# Shaping an antibody interface against cytochrome c

The target is cytochrome c from Bacteroidota: MERGAIIYKDFCNQCHRPTGKGIGRSFPPLAGSDYLMNKRTESIRGVKYGQQGEIVVNGKIYNGVMAPMGLSDQEVVDVMNYVMNSWGNEQDEIVTLEEVSSITKE

The starting antibody Fv, numbered sequentially along its heavy (H:) and light (L:) chains, is: VH: QVQLVQSGAEVKKPGASVKVSCKASGYTFSRHMIHWVRQAPGQGLEWMGWIFPQFGKTNYAQKVQGRVTMTADTSTSTAYMDLRSLRSDDTAVYYCARQNDETGIDVWGQGTTVTVSS VL: DIVMTQTPLSLSVTPGQPASISCKSSQSLVDDFGITFLYWYLQKPGQPPQLLIYEASKRYSGVPDRFSGSGSGTDFTLKISRVEAEDVGIYYCMQYFDLPITFGQGTKVEIK

Modelled complex:
Amino acid sequence: MERGAIIYKDFCNQCHRPTGKGIGRSFPPLAGSDYLMNKRTESIRGVKYGQQGEIVVNGKIYNGVMAPMGLSDQEVVDVMNYVMNSWGNEQDEIVTLEEVSSITKE
Amino acid sequence: QVQLVQSGAEVKKPGASVKVSCKASGYTFSRHMIHWVRQAPGQGLEWMGWIFPQFGKTNYAQKVQGRVTMTADTSTSTAYMDLRSLRSDDTAVYYCARQNDETGIDVWGQGTTVTVSS
Amino acid sequence: DIVMTQTPLSLSVTPGQPASISCKSSQSLVDDFGITFLYWYLQKPGQPPQLLIYEASKRYSGVPDRFSGSGSGTDFTLKISRVEAEDVGIYYCMQYFDLPITFGQGTKVEIK
């Protein structure tokens, strides 16, 4: 959580805001995000390798580009556990290094 | 105190390029997006795009897509905006501005006048 | 693109009197969390824009309390309770709800 919070502040805050609420239709929310919690593998892949193309978050379409941030697999673990357990989000299972390491670009 | 200091005025001919610099101080440069906004003489403000210095991600306004490149050098805390294939309607004051987590675009540079004339 | 429309485009105000500027957006600027992505800037003569109000109604640090913002949805108002000579310039509303970021046309405020 503490390492994840620092990574979030450095890489994610400007687009998703400290509260995880995003910025209008420009940047989707992470707080209460059905995509983040229900599309776990795709969310991790997006952080690891970047994301583009259309996604639906809480019934709204977002079609922006999130560039790969150059995070190590452990840093991805740390930030994903932070966001998936922040702002009222609750995950059933912690994100592990093995899980992150196994996720490929496609 | 957060401060953005821009490079000096430029006079260019049509078809040339211009590169404006924006040096930041008083905050952690890499953590904050930089926006570029221009203002033609006697006219309003027009957003050109943003850059996130942490990893160089950019987003450009459609009107300048293909002619603009925004870059950042975190070792010198400096953002750059390069506008190519200049036309007379690119004559404007060009501003860089910092984004803050809570307040949005809150601190602006002093502006750089770019004049494009034959 | 979200169109921002300001009225009036020009105001001439006697010092010490109130001023009011309207800004309308072509679509709602409020998200599902109730956050409004509407901002007000003042550009004094020969200076860059400076932030006055963020999130429609929140005063930026150092901005005098004679400036206030109100509104929700698509209709927004900036009020200056007592105009001073230092308040002269062009006022812009800006939206950051969707990209591209767009500004109103500006409202020039002059002292009469």

All structures here are computed, and the effect of each swap is inferred from predictions rather than measured.

## Heavy-chain loops around target D10, F11 and Q14

Do H:M33R and H:F55W together tend to improve or spoil binding? H:M33 rests against target Q14 and hydrogen-bonds to it through its own backbone, while H:F55 touches target F11, A67 and M69.

They are predicted to spoil it badly, so the starting design remains the baseline. No reliable pose emerges. A new charge or a bulkier ring may fit poorly, but the two effects cannot be separated.

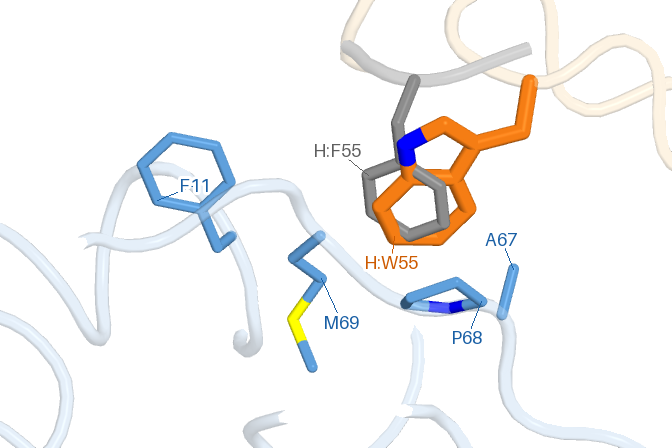
H:F55W beside target F11, A67, P68 and M69, with the old side chain gray, the new one orange and the target's residues blue. Each close-up shows one of several predicted models, with close polar atoms joined by dashes; some don't hold up in repeat predictions, and the text doesn't count them.

Does pairing H:Q54R with H:D101G reduce affinity? H:Q54 lies against target F11, and H:D101 hydrogen-bonds to target N13, Q14 and R17 while touching P18.

Yes, predicted affinity falls, and neither swap is kept. The new contacts are uncertain. Glycine removes a hydrogen-bonding side chain and may loosen the loop, though this candidate alone cannot assign blame.

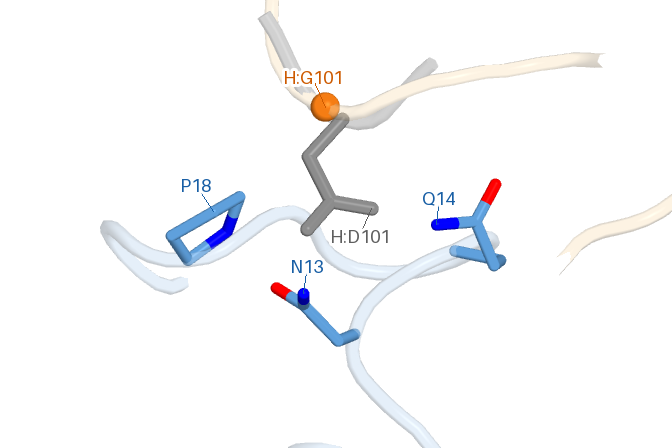
H:D101G beside target N13, Q14 and P18.

Does H:R31N make the antibody bind better? The arginine forms a salt bridge with target D10 but also presses against the like-charged K9.

No, modelled binding stays about the same, and the baseline stands. Asparagine hydrogen-bonds to D10, so relief from repulsion may offset the lost salt bridge.

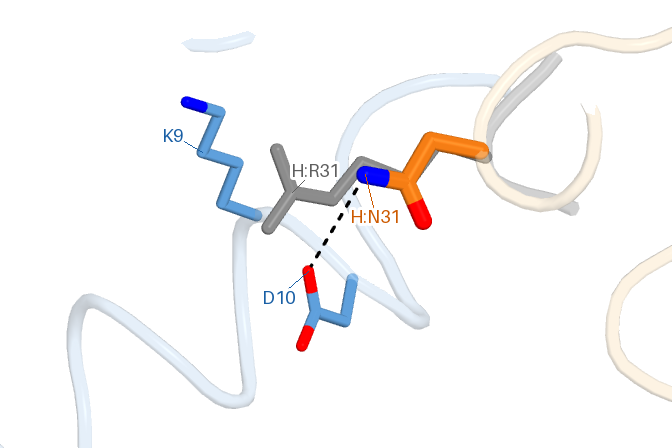
H:R31N beside target K9 and D10.

## The first loop of each chain

Do L:F33Q and L:F37L leave the target more firmly bound than the baseline does? L:F33 sits against target K21 and P29, and L:F37 against target I23 and G24.

No, less firmly in the prediction, and the pair is dropped. There is no dependable pose to inspect, but removing both rings plausibly costs packing along this target loop.

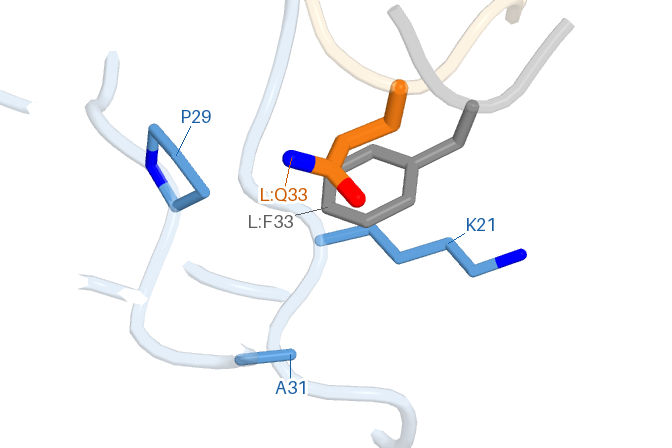
L:F33Q beside target K21, P29 and A31.

Does combining H:R31D with L:I35W help or harm binding? H:R31 contacts target K9 and D10, while L:I35 leans on target K21.

It is expected to harm binding severely, so the baseline is unchanged. The pose is unresolved. Aspartate could repel D10 and tryptophan could crowd K21, but neither effect is isolated.

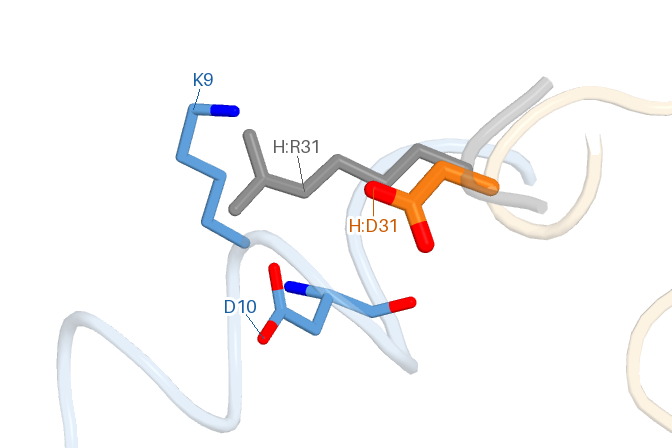
H:R31D beside target K9 and D10.

## Contacts with target R17, F27 and Q14

Does L:E55Y reduce affinity? The glutamate, in the second light loop, forms a salt bridge with target R17.

No, computed affinity is about level, and glutamate stays. Tyrosine hydrogen-bonds to R17, while the backbone bonds from H:D101 and H:E102 to R17 disappear, as does the contact between L:I35 and target K21. The salt bridge appears replaceable.

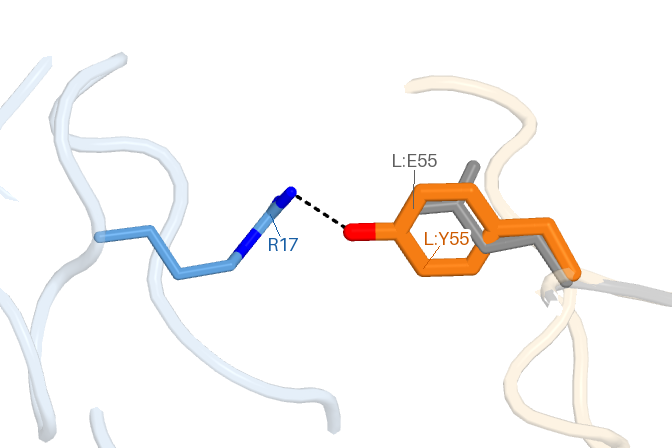
L:E55Y beside target R17.

Does H:W50Y make for better binding? This tryptophan in the second heavy loop rests on target F27.

Yes, predicted binding goes up, and this candidate becomes the baseline. Tyrosine still meets F27, although H:D101 and H:E102 lose their backbone bonds to target R17. The smaller ring may fit more comfortably, but the contacts do not explain the gain.

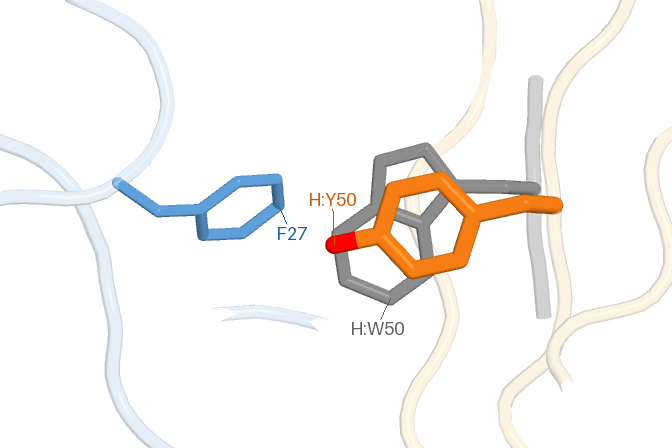
H:W50Y beside target F27.

Is the target held more firmly with H:M33H and H:Q99M? Both original residues engage target Q14: H:M33 through packing and a backbone hydrogen bond, and H:Q99 by bonding to the backbone of Q14.

No, the modelled hold is weaker, and both swaps are set aside. The pose is too uncertain to read. Methionine cannot reproduce glutamine's hydrogen bonding and histidine is less pliable than methionine, so either swap might disturb the fit around Q14.

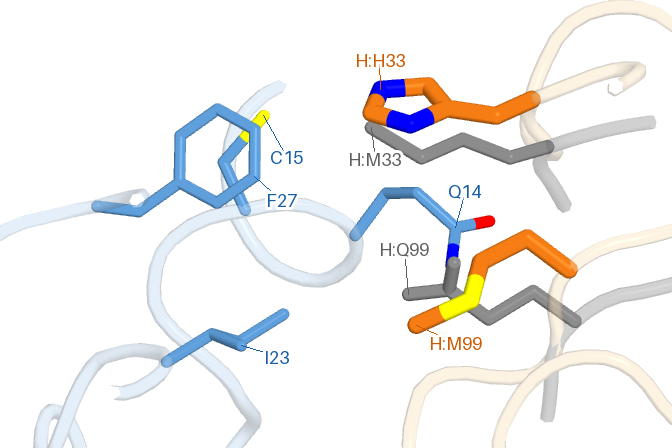
H:M33H and H:Q99M beside target Q14, C15, I23 and F27.

## Nonpolar surfaces at target I23 and F11

Does L:F37L by itself tend to improve or spoil binding? The phenylalanine covers target I23 and G24.

It seems to do neither in the prediction, and is not adopted. Leucine keeps the I23 contact and gives up G24, suggesting that a smaller nonpolar group suffices. The earlier paired loss may therefore stem from L:F33Q or from the combination, though the baseline has since changed.

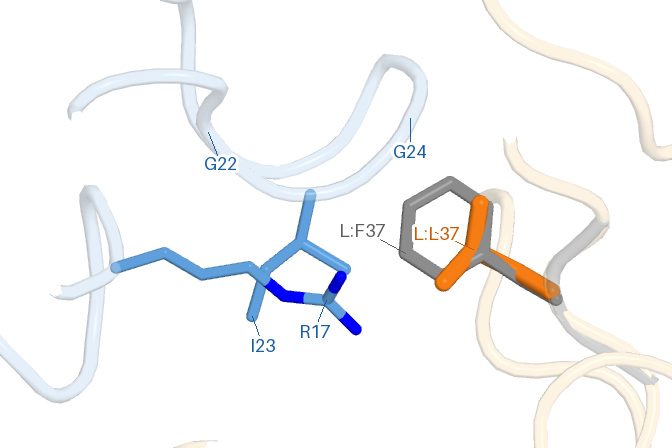
L:F37L beside target R17, G22, I23 and G24.

Does H:F55I lower affinity? The ring lies on the nonpolar patch formed by target F11, A67 and M69.

No, it raises predicted affinity and joins the baseline. Isoleucine touches F11 and M69. The backbone bonds from H:D101 and H:E102 to target R17 return, while H:K57 loses a hydrogen bond to the backbone of target V65. A compact side chain may suit this patch, which would also fit the poor showing of the pair containing H:F55W.

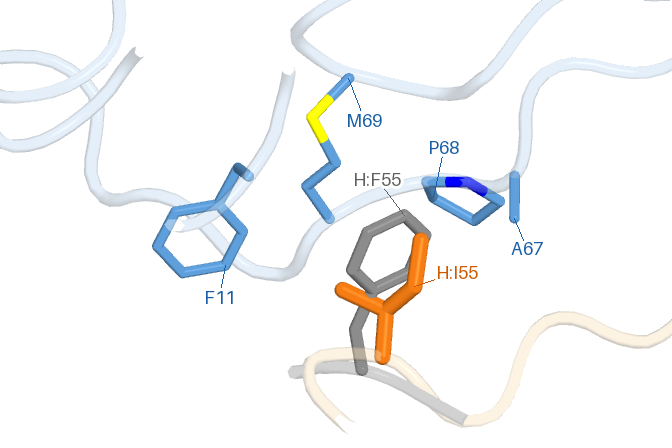
H:F55I beside target F11, A67, P68 and M69.

## Target loops at R17, S26 and V65

Does L:E55M make the antibody bind better? It replaces the salt-bridge partner of target R17 with an uncharged side chain.

No, computed binding hardly moves, so the baseline keeps glutamate. Methionine only grazes R17, and the backbone bonds from H:D101 and H:E102 to that residue are lost. As with tyrosine, a negative charge here looks optional.

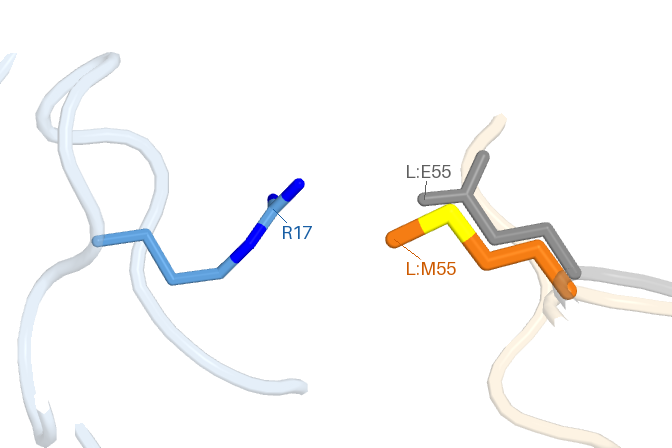
L:E55M beside target R17.

Do H:K57Q and L:L99N together give a firmer hold than the baseline? H:K57 lies along target V65 and A67, while L:L99 touches target S26 and bonds to it through its own backbone.

Yes, the predicted hold is firmer, and both swaps are carried forward. H:Q57 hydrogen-bonds to the backbones of V65 and A67 and still rests on A67, which H:I55 now reaches too. L:N99 keeps the backbone bond to S26 without the packing, and L:F97 loses a backbone bond to S26. Glutamine's amide pairing with exposed backbone is a plausible reason, but neither swap is tested alone.

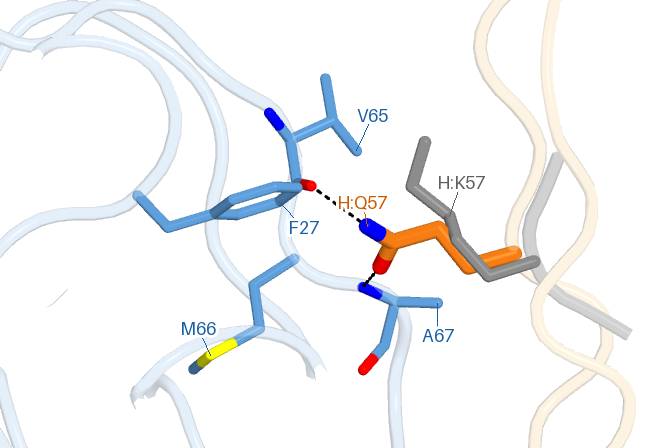
H:K57Q beside target F27, V65, M66 and A67.

Is H:E102D likely to improve binding or spoil it? This glutamate in the third heavy loop bonds to target R17 through its backbone.

The prediction suggests neither, and the baseline stands. Aspartate preserves that bond, and H:H32 gains contact with target Q14. A backbone interaction probably depends little on side-chain length.

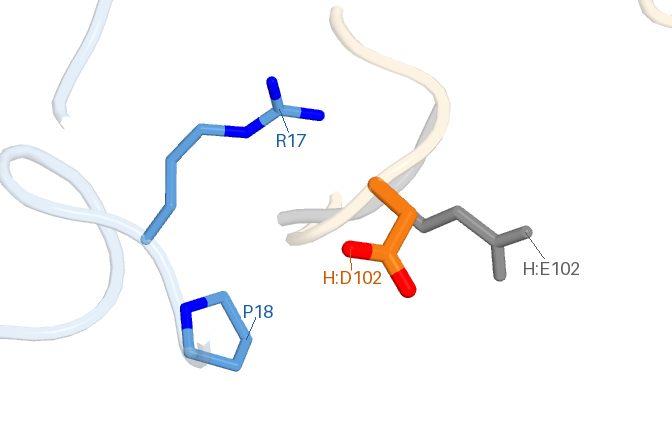
H:E102D beside target R17 and P18.

Does H:E102L reduce affinity? Here the same glutamate, with its backbone bond to target R17, gives way to a nonpolar residue.

No, expected affinity is left much as it is, and the swap is not taken up. Leucine scarcely reaches R17 and the bond is gone, which suggests that this position contributes little.

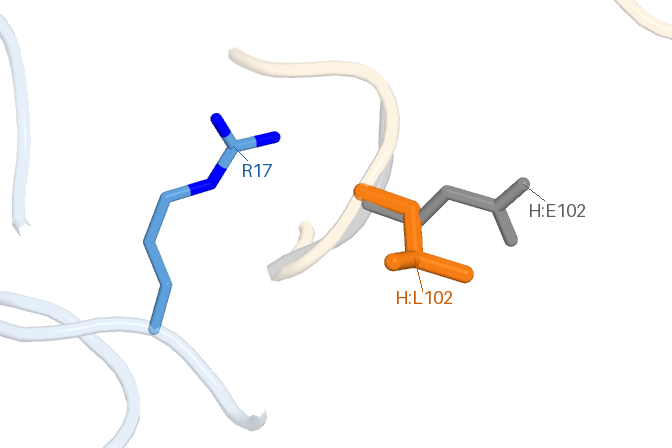
H:E102L beside target R17.

## The target stretch from D10 to P29

Does H:Q54R alone make binding better? In the current baseline, the glutamine touches target D10 and F11.

No, predicted binding stays about the same, and glutamine remains. Arginine keeps both contacts and adds a salt bridge to D10, against which H:R31 now also packs. Because H:R31 already pairs with D10, another positive charge may have little to add.

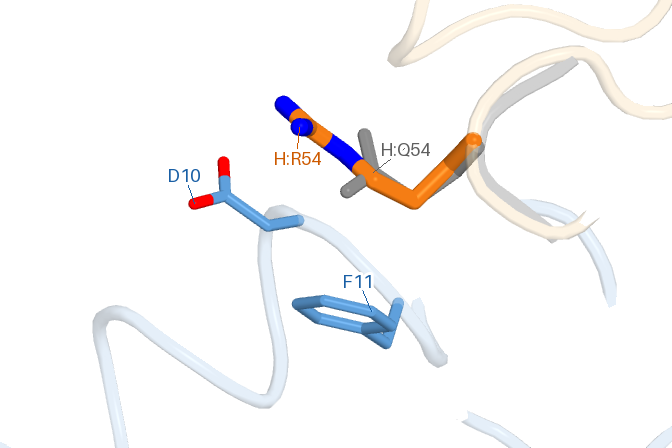
H:Q54R beside target D10 and F11.

Does H:D101G alone leave the target more firmly bound? The aspartate hydrogen-bonds to target N13, touches P18 and bonds to R17 through its backbone.

No, less firmly according to the prediction, so aspartate stays. Glycine loses these interactions and only brushes R17, and H:E102 loses its backbone bond there too. Other candidates shed the R17 bonds without penalty, so the likelier costs are the N13 and P18 contacts or a more flexible loop. This swap could also account for the earlier loss alongside H:Q54R.

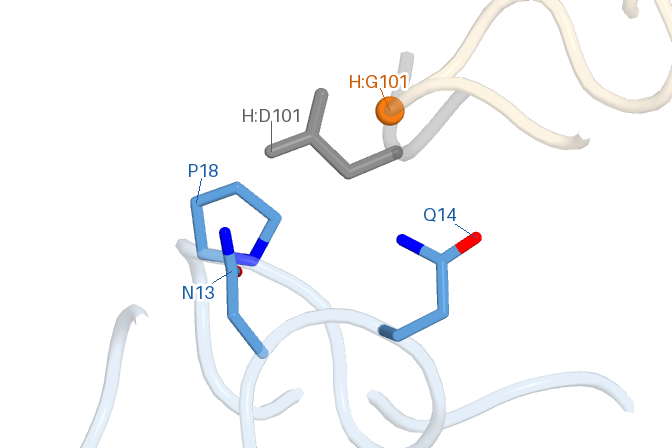
H:D101G beside target N13, Q14 and P18.

Does L:F33Y tend to strengthen or weaken binding? The phenylalanine ring lies against target K21 and P29.

It seems to do neither to modelled binding, and the baseline is retained. Tyrosine preserves both contacts and adds a hydrogen bond to the backbone of target A31. The ring probably does the useful work, while the new bond may merely replace one with water.

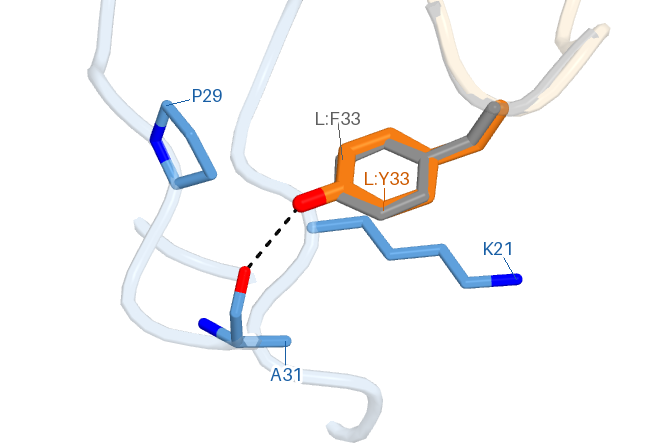
L:F33Y beside target K21, P29 and A31.

## The whole interface

The best design carries H:W50Y, H:F55I, H:K57Q and L:L99N. It is predicted to bind far better than the start, with a confidently modelled interface.

Its sequence is: VH: QVQLVQSGAEVKKPGASVKVSCKASGYTFSRHMIHWVRQAPGQGLEWMGYIFPQIGQTNYAQKVQGRVTMTADTSTSTAYMDLRSLRSDDTAVYYCARQNDETGIDVWGQGTTVTVSS VL: DIVMTQTPLSLSVTPGQPASISCKSSQSLVDDFGITFLYWYLQKPGQPPQLLIYEASKRYSGVPDRFSGSGSGTDFTLKISRVEAEDVGIYYCMQYFDNPITFGQGTKVEIK

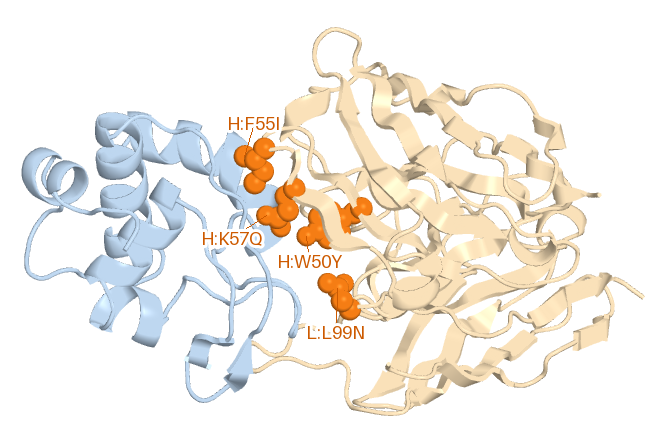
The final complex, with the target pale blue, the binder pale orange and the side chains that differ from the start as orange spheres.

What does this target want from a binder?

The predictions favor moderately sized side chains in the second heavy loop: tyrosine at H:50 against target F27, and isoleucine at H:55 on target F11, A67 and M69. They also favor, as a pair, glutamine at H:57 to meet the target backbone at V65 and A67, and asparagine at L:99 beside target S26.

They support keeping H:D101 against target N13 and P18. With less certainty, because the losses come from paired swaps, they favor H:M33 and H:Q99 around target Q14 and an aromatic ring at L:33 against target K21 and P29. Positions L:55 and H:102 tolerate losing their charge, L:37 accepts leucine, and extra polar bonds from H:54 or L:33 bring no clear predicted gain.

The predictions argue against glycine at H:101 and against removing the rings at L:33 and L:37 together. They disfavor most strongly H:M33R with H:F55W and H:R31D with L:I35W, each of which combines a changed charge with a bulky tryptophan at the interface.